The target is an HPt domain-containing protein from Verrucomicrobiota.

Target sequence: MSNENLIDPEAIENLRALSPDDGDGFLRDIIGIYIEDTPKRVQEMKESLVAADQPKFTRAAHSIKGSSSNIGATEVRALAEKLEHDSRNNGLAGLEARIAQLEASFAATCVQLAKIVPQG

Starting nanobody (VHH), numbered sequentially along the chain: QWQLVESGGGLVQAGGSLRLSCTASGFSFEDLLVGWYRQTAGNEREWVAFIMHDDRVSYADSVKGRFTISRDNAKNTVYLQMNSLKPEDTAVYYCATIDNDPDSSKPYWGQGTPVTVSS

Predicted structure:
Amino acid sequence: MSNENLIDPEAIENLRALSPDDGDGFLRDIIGIYIEDTPKRVQEMKESLVAADQPKFTRAAHSIKGSSSNIGATEVRALAEKLEHDSRNNGLAGLEARIAQLEASFAATCVQLAKIVPQG
Amino acid sequence: QWQLVESGGGLVQAGGSLRLSCTASGFSFEDLLVGWYRQTAGNEREWVAFIMHDDRVSYADSVKGRFTISRDNAKNTVYLQMNSLKPEDTAVYYCATIDNDPDSSKPYWGQGTPVTVSS
């Protein structure tokens, strides 16, 4: 695997420490929002490509970058950061394949997240 | 130096309201996850509410519909509006944030502001 640990375990432990002894309830809530919301931001990026709406694309990439950072999703964060930077500075040309890369990374990341905190 | 300062705690009658503030100095709350946590006597600290970098919010079940978290980036401040307070809400309330540095994810905590709700 090119990235054997898609989730930084220190980030997970720091989230656990914010609300100890709640049976990972806080952690589960944050991860649940990430899993539910990230596909919506990806859909916004796809729609923004069709509409040539560069600010909307950049905002969606920014949102994925921030939520990925909070849970330690290092590869998704890095892909979203590049998409945010390039869309802001270079426009929307040629970004479709990179959205697909982010989707694949997100899917693999969700597999690792399910092992950490099963979603009910 | 990074600092978080909570304010707005105090004594209030059941059914009353308080607004807590958490102001950051030395860094910006913009683009950070910021949360409110509380510790009641004899218990571990528990999460109350958080606001994400893009202003999405979530609440613990015990406070949903009564508490509202918000952010004012111009004042570098996160608020917790607490309405319909109950004696069970009595606690020390803490503000915390998590650094977005990919090489560091340690939380920064405020000192806490006590809230007492009398019946």

All structures and binding outcomes described here are computed predictions, and none has been measured.

The first variant replaces D with E at binder position 31 in CDR1 and D with T at position 101 in CDR3, and it scores above the starting design. D31 hydrogen bonds to target H62 and rests against it, whereas E31 only grazes it. Position 101 has no stable contact in either form. The gain may lie elsewhere, since binder H53 adds a hydrogen bond to the H62 backbone, and binder I98 and N100 settle against target N14 and A11, respectively. Neither replacement can be credited alone, and both pass into the current lead.

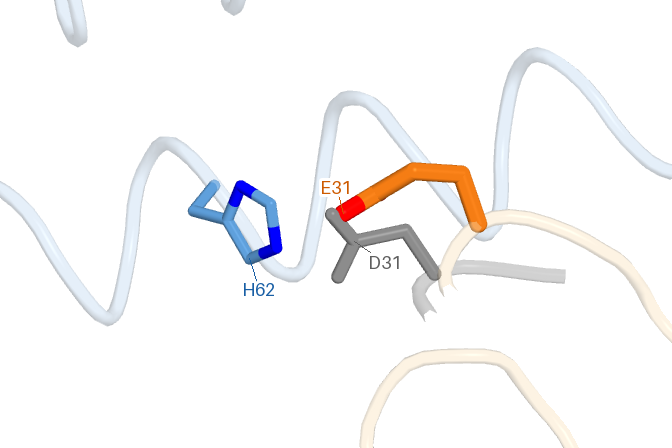
D to E at position 31, with the old side chain in gray, the new one in orange and target H62 in blue. The close-ups each come from a single predicted structure, whose polar contacts are dashed; only those that persist from model to model count as bonds in the text.

R to K at position 56 in CDR2 is predicted to be beneficial and is retained. Both residues form a salt bridge with target D37 while lying near the like-charged target R41, but lysine also lies against target I33. Its flexible aliphatic chain may suit a spot where a nonpolar surface adjoins an acidic group.

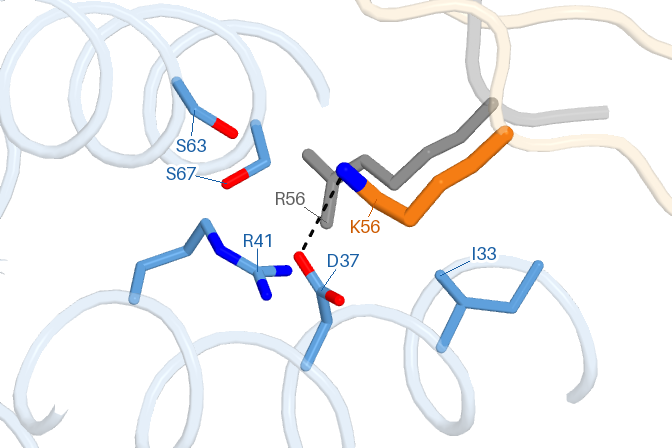
R to K at position 56, with target I33, D37, R41, S63 and S67.

A variant with M to I at position 52 and N to L at position 100 scores far below the current lead and is discarded. In CDR2, M52 packs against target I33, which the branched isoleucine scarcely reaches. In CDR3, N100 hydrogen bonds to target N14 and the backbones of A11 and N70. Leucine contacts target S69 and N70 but has no amide to make those bonds. Either loss could account for the decline.

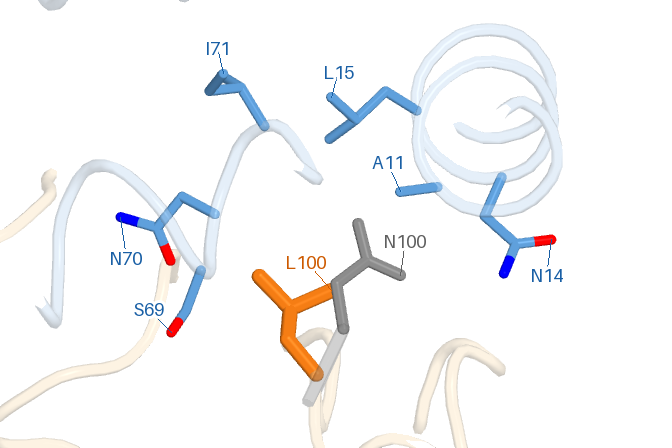
N to L at position 100, with target residues including A11, N14, S69 and N70.

Combining L to Y at position 33 with K to F at position 56 is predicted to be strongly deleterious. The CDR1 tyrosine keeps the contacts of leucine with target I30 and N70 and extends to L18 and F26. Phenylalanine still lies against target I33 and D37 but cannot form the salt bridge, and binder E31 loses a hydrogen bond to target H62. The added packing apparently fails to offset these polar losses, and neither replacement is kept.

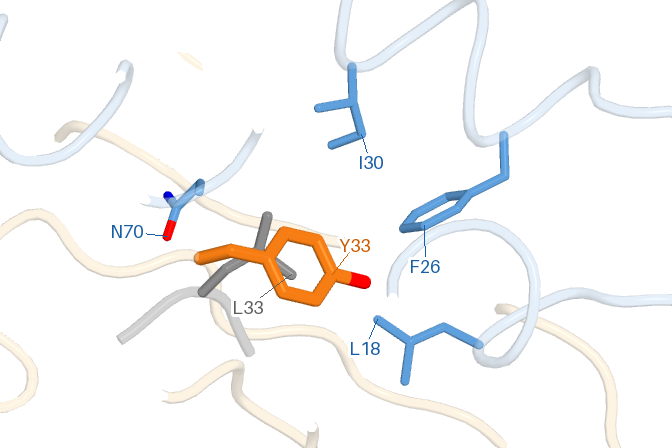
L to Y at position 33, with target L18, F26, I30 and N70.

With H to K at position 53 and A to W at position 96, the next variant scores far below the current lead. H53 in CDR2 sits against target S63, G66 and S67 and hydrogen bonds to the S63 backbone. Lysine bonds to the H62 backbone instead and leaves both serines. At the base of CDR3, A96 only brushes target L18, while tryptophan covers L18 and F26. Framework Y37 loses those same two residues, suggesting that the indole displaces an existing contact. The pair is dropped.

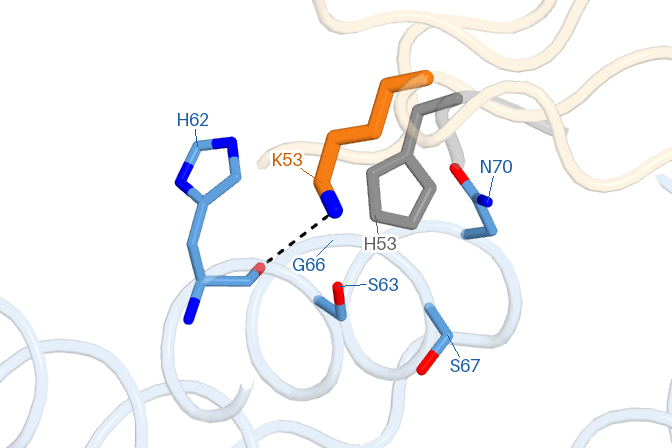
H to K at position 53, with target H62, S63, G66, S67 and N70.

V to L at position 57 together with S to G at position 104 is predicted to be beneficial, and both are carried forward. Position 57 in CDR2 is only marginally in contact with target I33 before and after, and position 104 in CDR3 has no persistent partner. Binder H53 regains a hydrogen bond to the target H62 backbone, while binder L33 and I98 lose some packing. These contacts do not clearly explain the improvement.

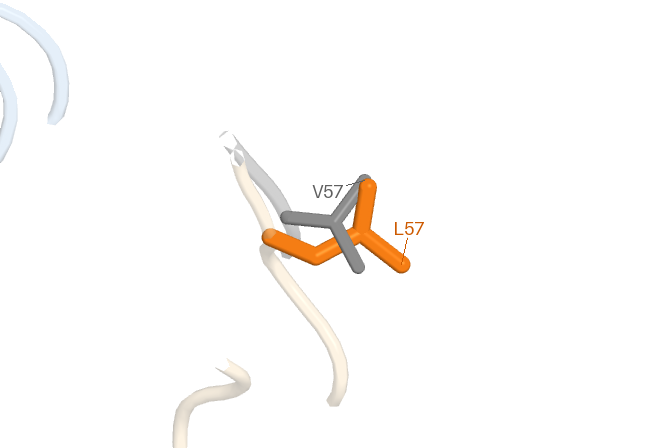
V to L at position 57, with no target residue near enough to be drawn.

Replacing S with R at position 58 and N with T at position 100 gives a variant that scores far below the current lead and is set aside. It cannot be placed on the target with confidence, so its contacts are unknown. In the current lead, S58 in CDR2 hydrogen bonds to target D29, and N100 links target A11, N14 and N70. Arginine may be too large for the first site, or threonine too short for the second.

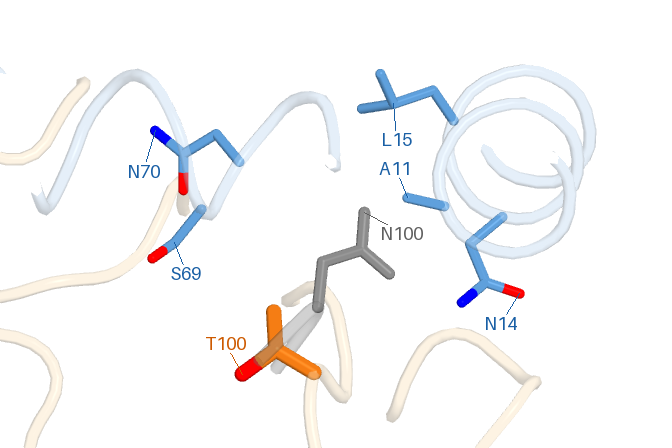
N to T at position 100, with target A11, N14, L15, S69 and N70.

Two CDR3 replacements, I to T at position 98 and P to D at position 102, are together predicted to be deleterious. I98 contacts target N14, whereas threonine contacts L18, and aspartate gives up the faint contact of proline with target R77. The intervening N100 loses its hydrogen bonds to target A11 and N14. Removing a nonpolar side chain and a rigid proline may unsettle the loop that presents it. Neither change is adopted.

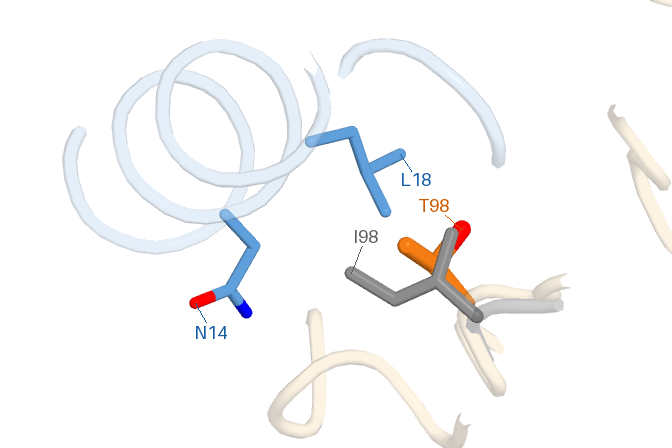
I to T at position 98, with target N14 and L18.

E to W at position 31 with M to Y at position 52 scores far below the current lead, which stays in place. Tryptophan preserves the hydrogen bond to target H62 and adds packing against H62 and S63. Tyrosine contacts target I33 alone, where methionine spans I30 and I33. Binder H53 also loses its hydrogen bonds to the H62 and S63 backbones, possibly because one or both new rings crowd it.

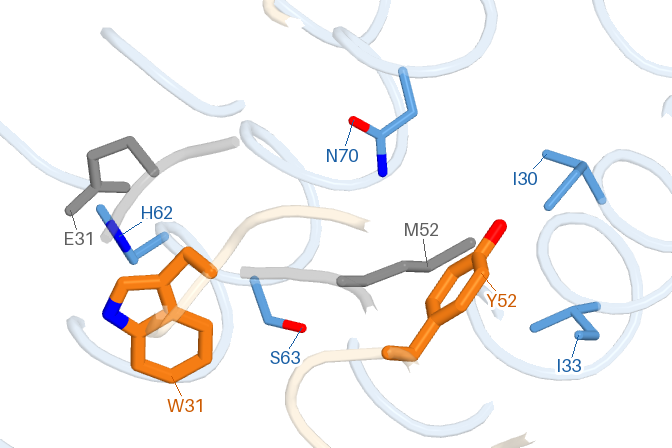
M to Y at position 52 and E to W at position 31, with target I30, I33, H62, S63 and N70.

The pairing of E to R at position 31 and S to V at position 58 is predicted to be strongly deleterious and is rejected. Arginine loses the hydrogen bond to target H62 and finds no other lasting partner. Valine lacks the hydroxyl that bonds to target D29 and leans on F26 instead. The nanobody shifts on the target, rearranging the contacts of framework Y37 and W47, which suggests that one or both hydrogen bonds help fix its position.

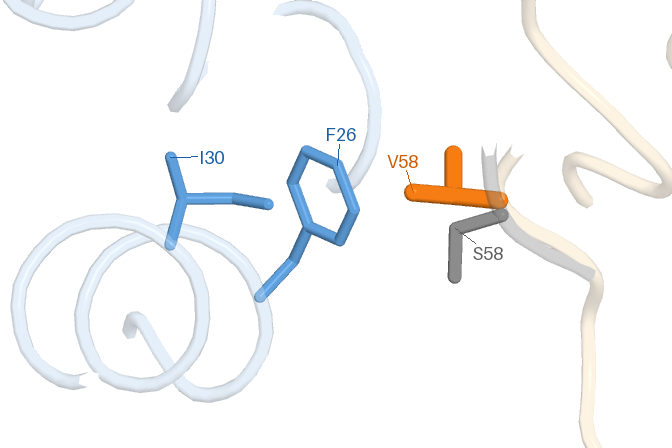
S to V at position 58, with the old binder laid onto the new pose beside target F26 and I30.

A variant carrying M to W at position 52 and S to H at position 105 scores far below the current lead. Tryptophan retains target I30 and I33 and adds S67, but histidine in CDR3 loses the backbone hydrogen bond that S105 makes to target N14. The backbone bond from framework W47 to target S19 also disappears. A larger contact surface again seems a poor exchange for hydrogen bonds, and the variant goes no further.

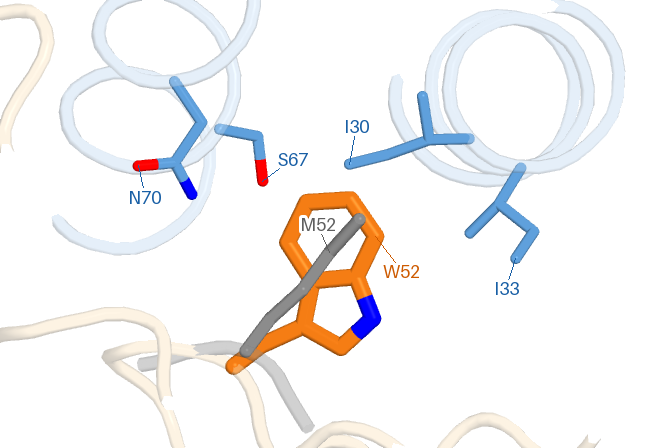
M to W at position 52, with target I30, I33, S67 and N70.

In CDR2, L to I at position 57 plus Y to E at position 59 is predicted to be deleterious and is not kept. The glancing contacts of L57 with target I33 and of Y59 with target D29 vanish, as does the bond from binder H53 to the target H62 backbone. Glutamate may be disfavored near the acidic D29, although its effect is not isolated.

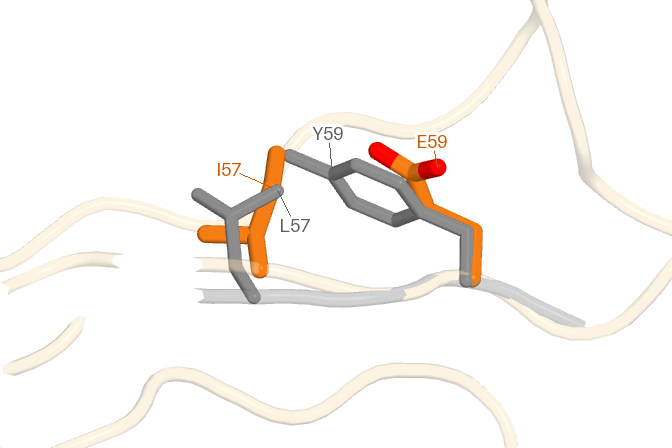
L to I at position 57 and Y to E at position 59, with no target residue near enough to be drawn.

On its own, Y to K at position 59 is predicted to be neutral, leaving the current lead unchanged. Lysine gives up the slight contact with target D29, while binder L33 gains packing against target I30 and N70. The aromatic ring therefore appears dispensable, and the preceding decline more likely reflects the glutamate or the isoleucine.

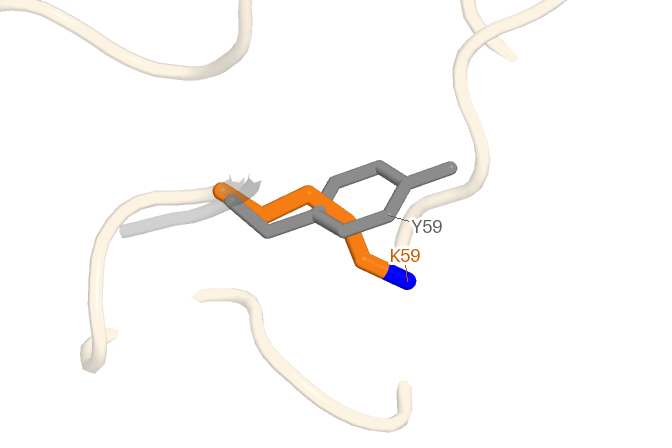
Y to K at position 59, with no target residue within drawing range.

When M to I at position 52 accompanies A to L at position 96, the variant scores far below the current lead and is discarded. Isoleucine keeps target I33 but loses I30, while leucine meets target L18 more fully than alanine does. The binder moves, and its Y37 loses target F26, its E31 the bond to H62 and its W47 the bond to S19. Both branching at position 52 and bulk at position 96 are plausible causes.

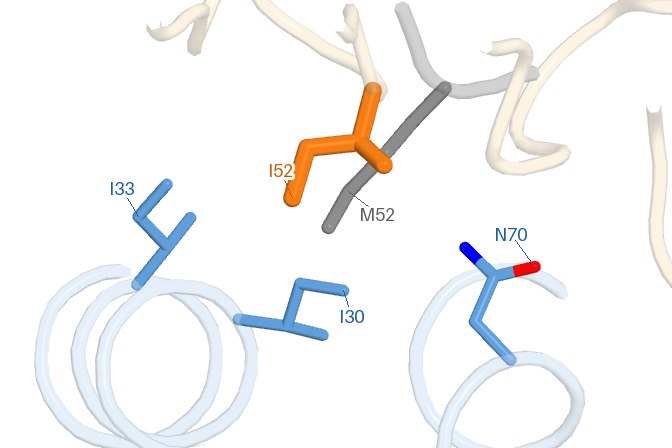
M to I at position 52, with target I30, I33 and N70.

The single replacement D to G at position 54 in CDR2 is predicted to be deleterious, so aspartate stays. Glycine removes a possible repulsion with target D37, but also the hydrogen bond to target S63, and neighboring binder H53 loses its bonds to the H62 and S63 backbones. The support that D54 gives this turn probably outweighs the cost of its charge.

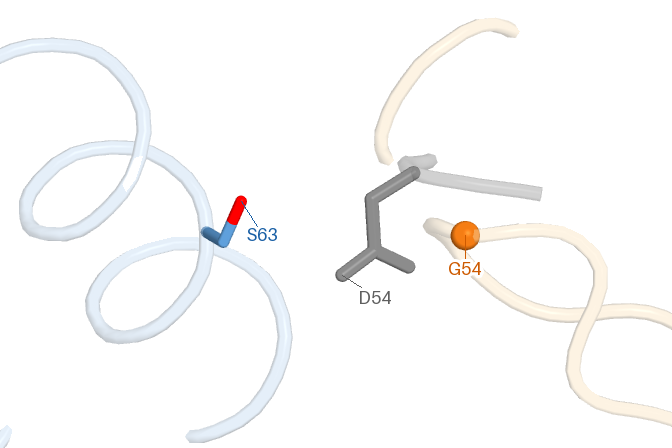
D to G at position 54, with target S63.

F to L at position 29 with I to V at position 98 scores above the current lead, and both replacements are adopted. Position 29 in CDR1 has no stable target contact in either form, and valine rests on target N14 as isoleucine does. Binder L33 gains contacts with target I30 and N70, and binder P107 with N14. The smaller, still nonpolar side chains may let the loops settle more closely, though their contributions cannot be separated.

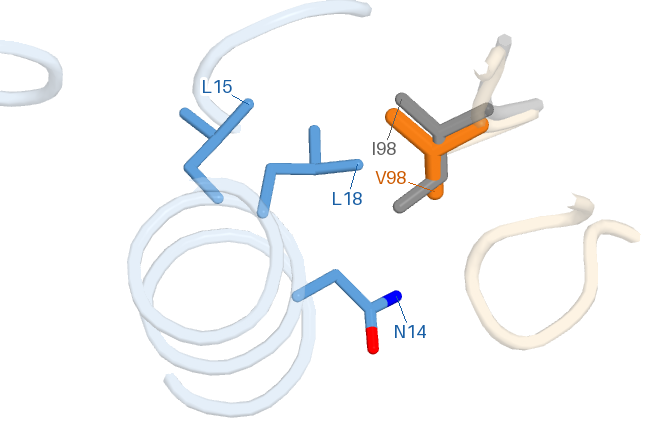
I to V at position 98, with target N14, L15 and L18.

P to G at position 107 in CDR3 is predicted to be deleterious, and proline is retained. Its ring lies against target N14 and L18, whereas glycine holds neither. A new contact between binder K106 and target N14 apparently does not compensate. Proline probably supplies both nonpolar surface and loop rigidity.

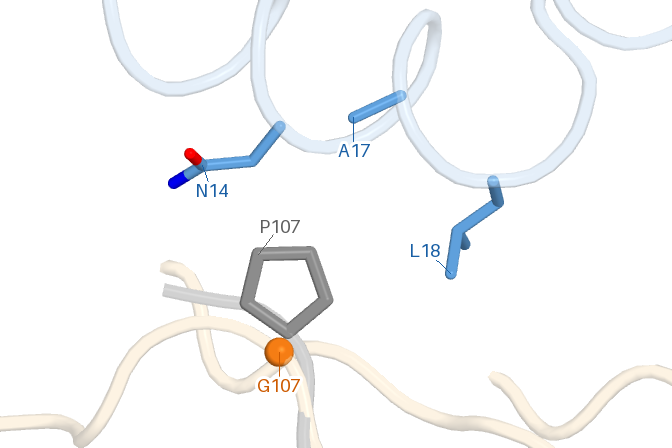
P to G at position 107, with target N14, A17 and L18.

The best design overall is the variant that introduces L29 and V98, and it scores far above the starting nanobody. It also inherits E31, K56, L57, T101 and G104.

Final sequence: QWQLVESGGGLVQAGGSLRLSCTASGFSLEELLVGWYRQTAGNEREWVAFIMHDDKLSYADSVKGRFTISRDNAKNTVYLQMNSLKPEDTAVYYCATVDNTPDGSKPYWGQGTPVTVSS

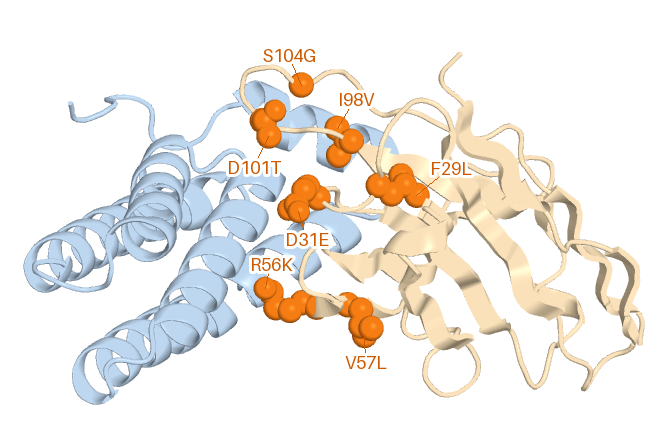
The whole final complex, with the target in pale blue, the binder in pale orange and the side chains that differ from the start as orange spheres.

The predictions favor a binder that covers the nonpolar helical surface formed by target L18, F26, I30 and I33. The binder's aromatic Y37, W47, F50 and W109 do this together with L33, M52 and P107. Around that patch, they favor polar binder side chains of suitable reach: E31 for target H62, H53 and D54 for S63, S58 for D29, and N100 for A11, N14 and N70. Single replacements give the clearest support to lysine at position 56 opposite target D37, aspartate at 54 and proline at 107. Paired replacements suggest, less firmly, a flexible methionine at 52, a small residue at 96 and a compact nonpolar one at 98, while position 59 tolerates lysine when tested alone. The predictions disfavor glycine at 54 or 107, variants with branched or aromatic residues at 52 or bulk at 96, and added packing that comes at the expense of the surrounding hydrogen bonds or the salt bridge to target D37.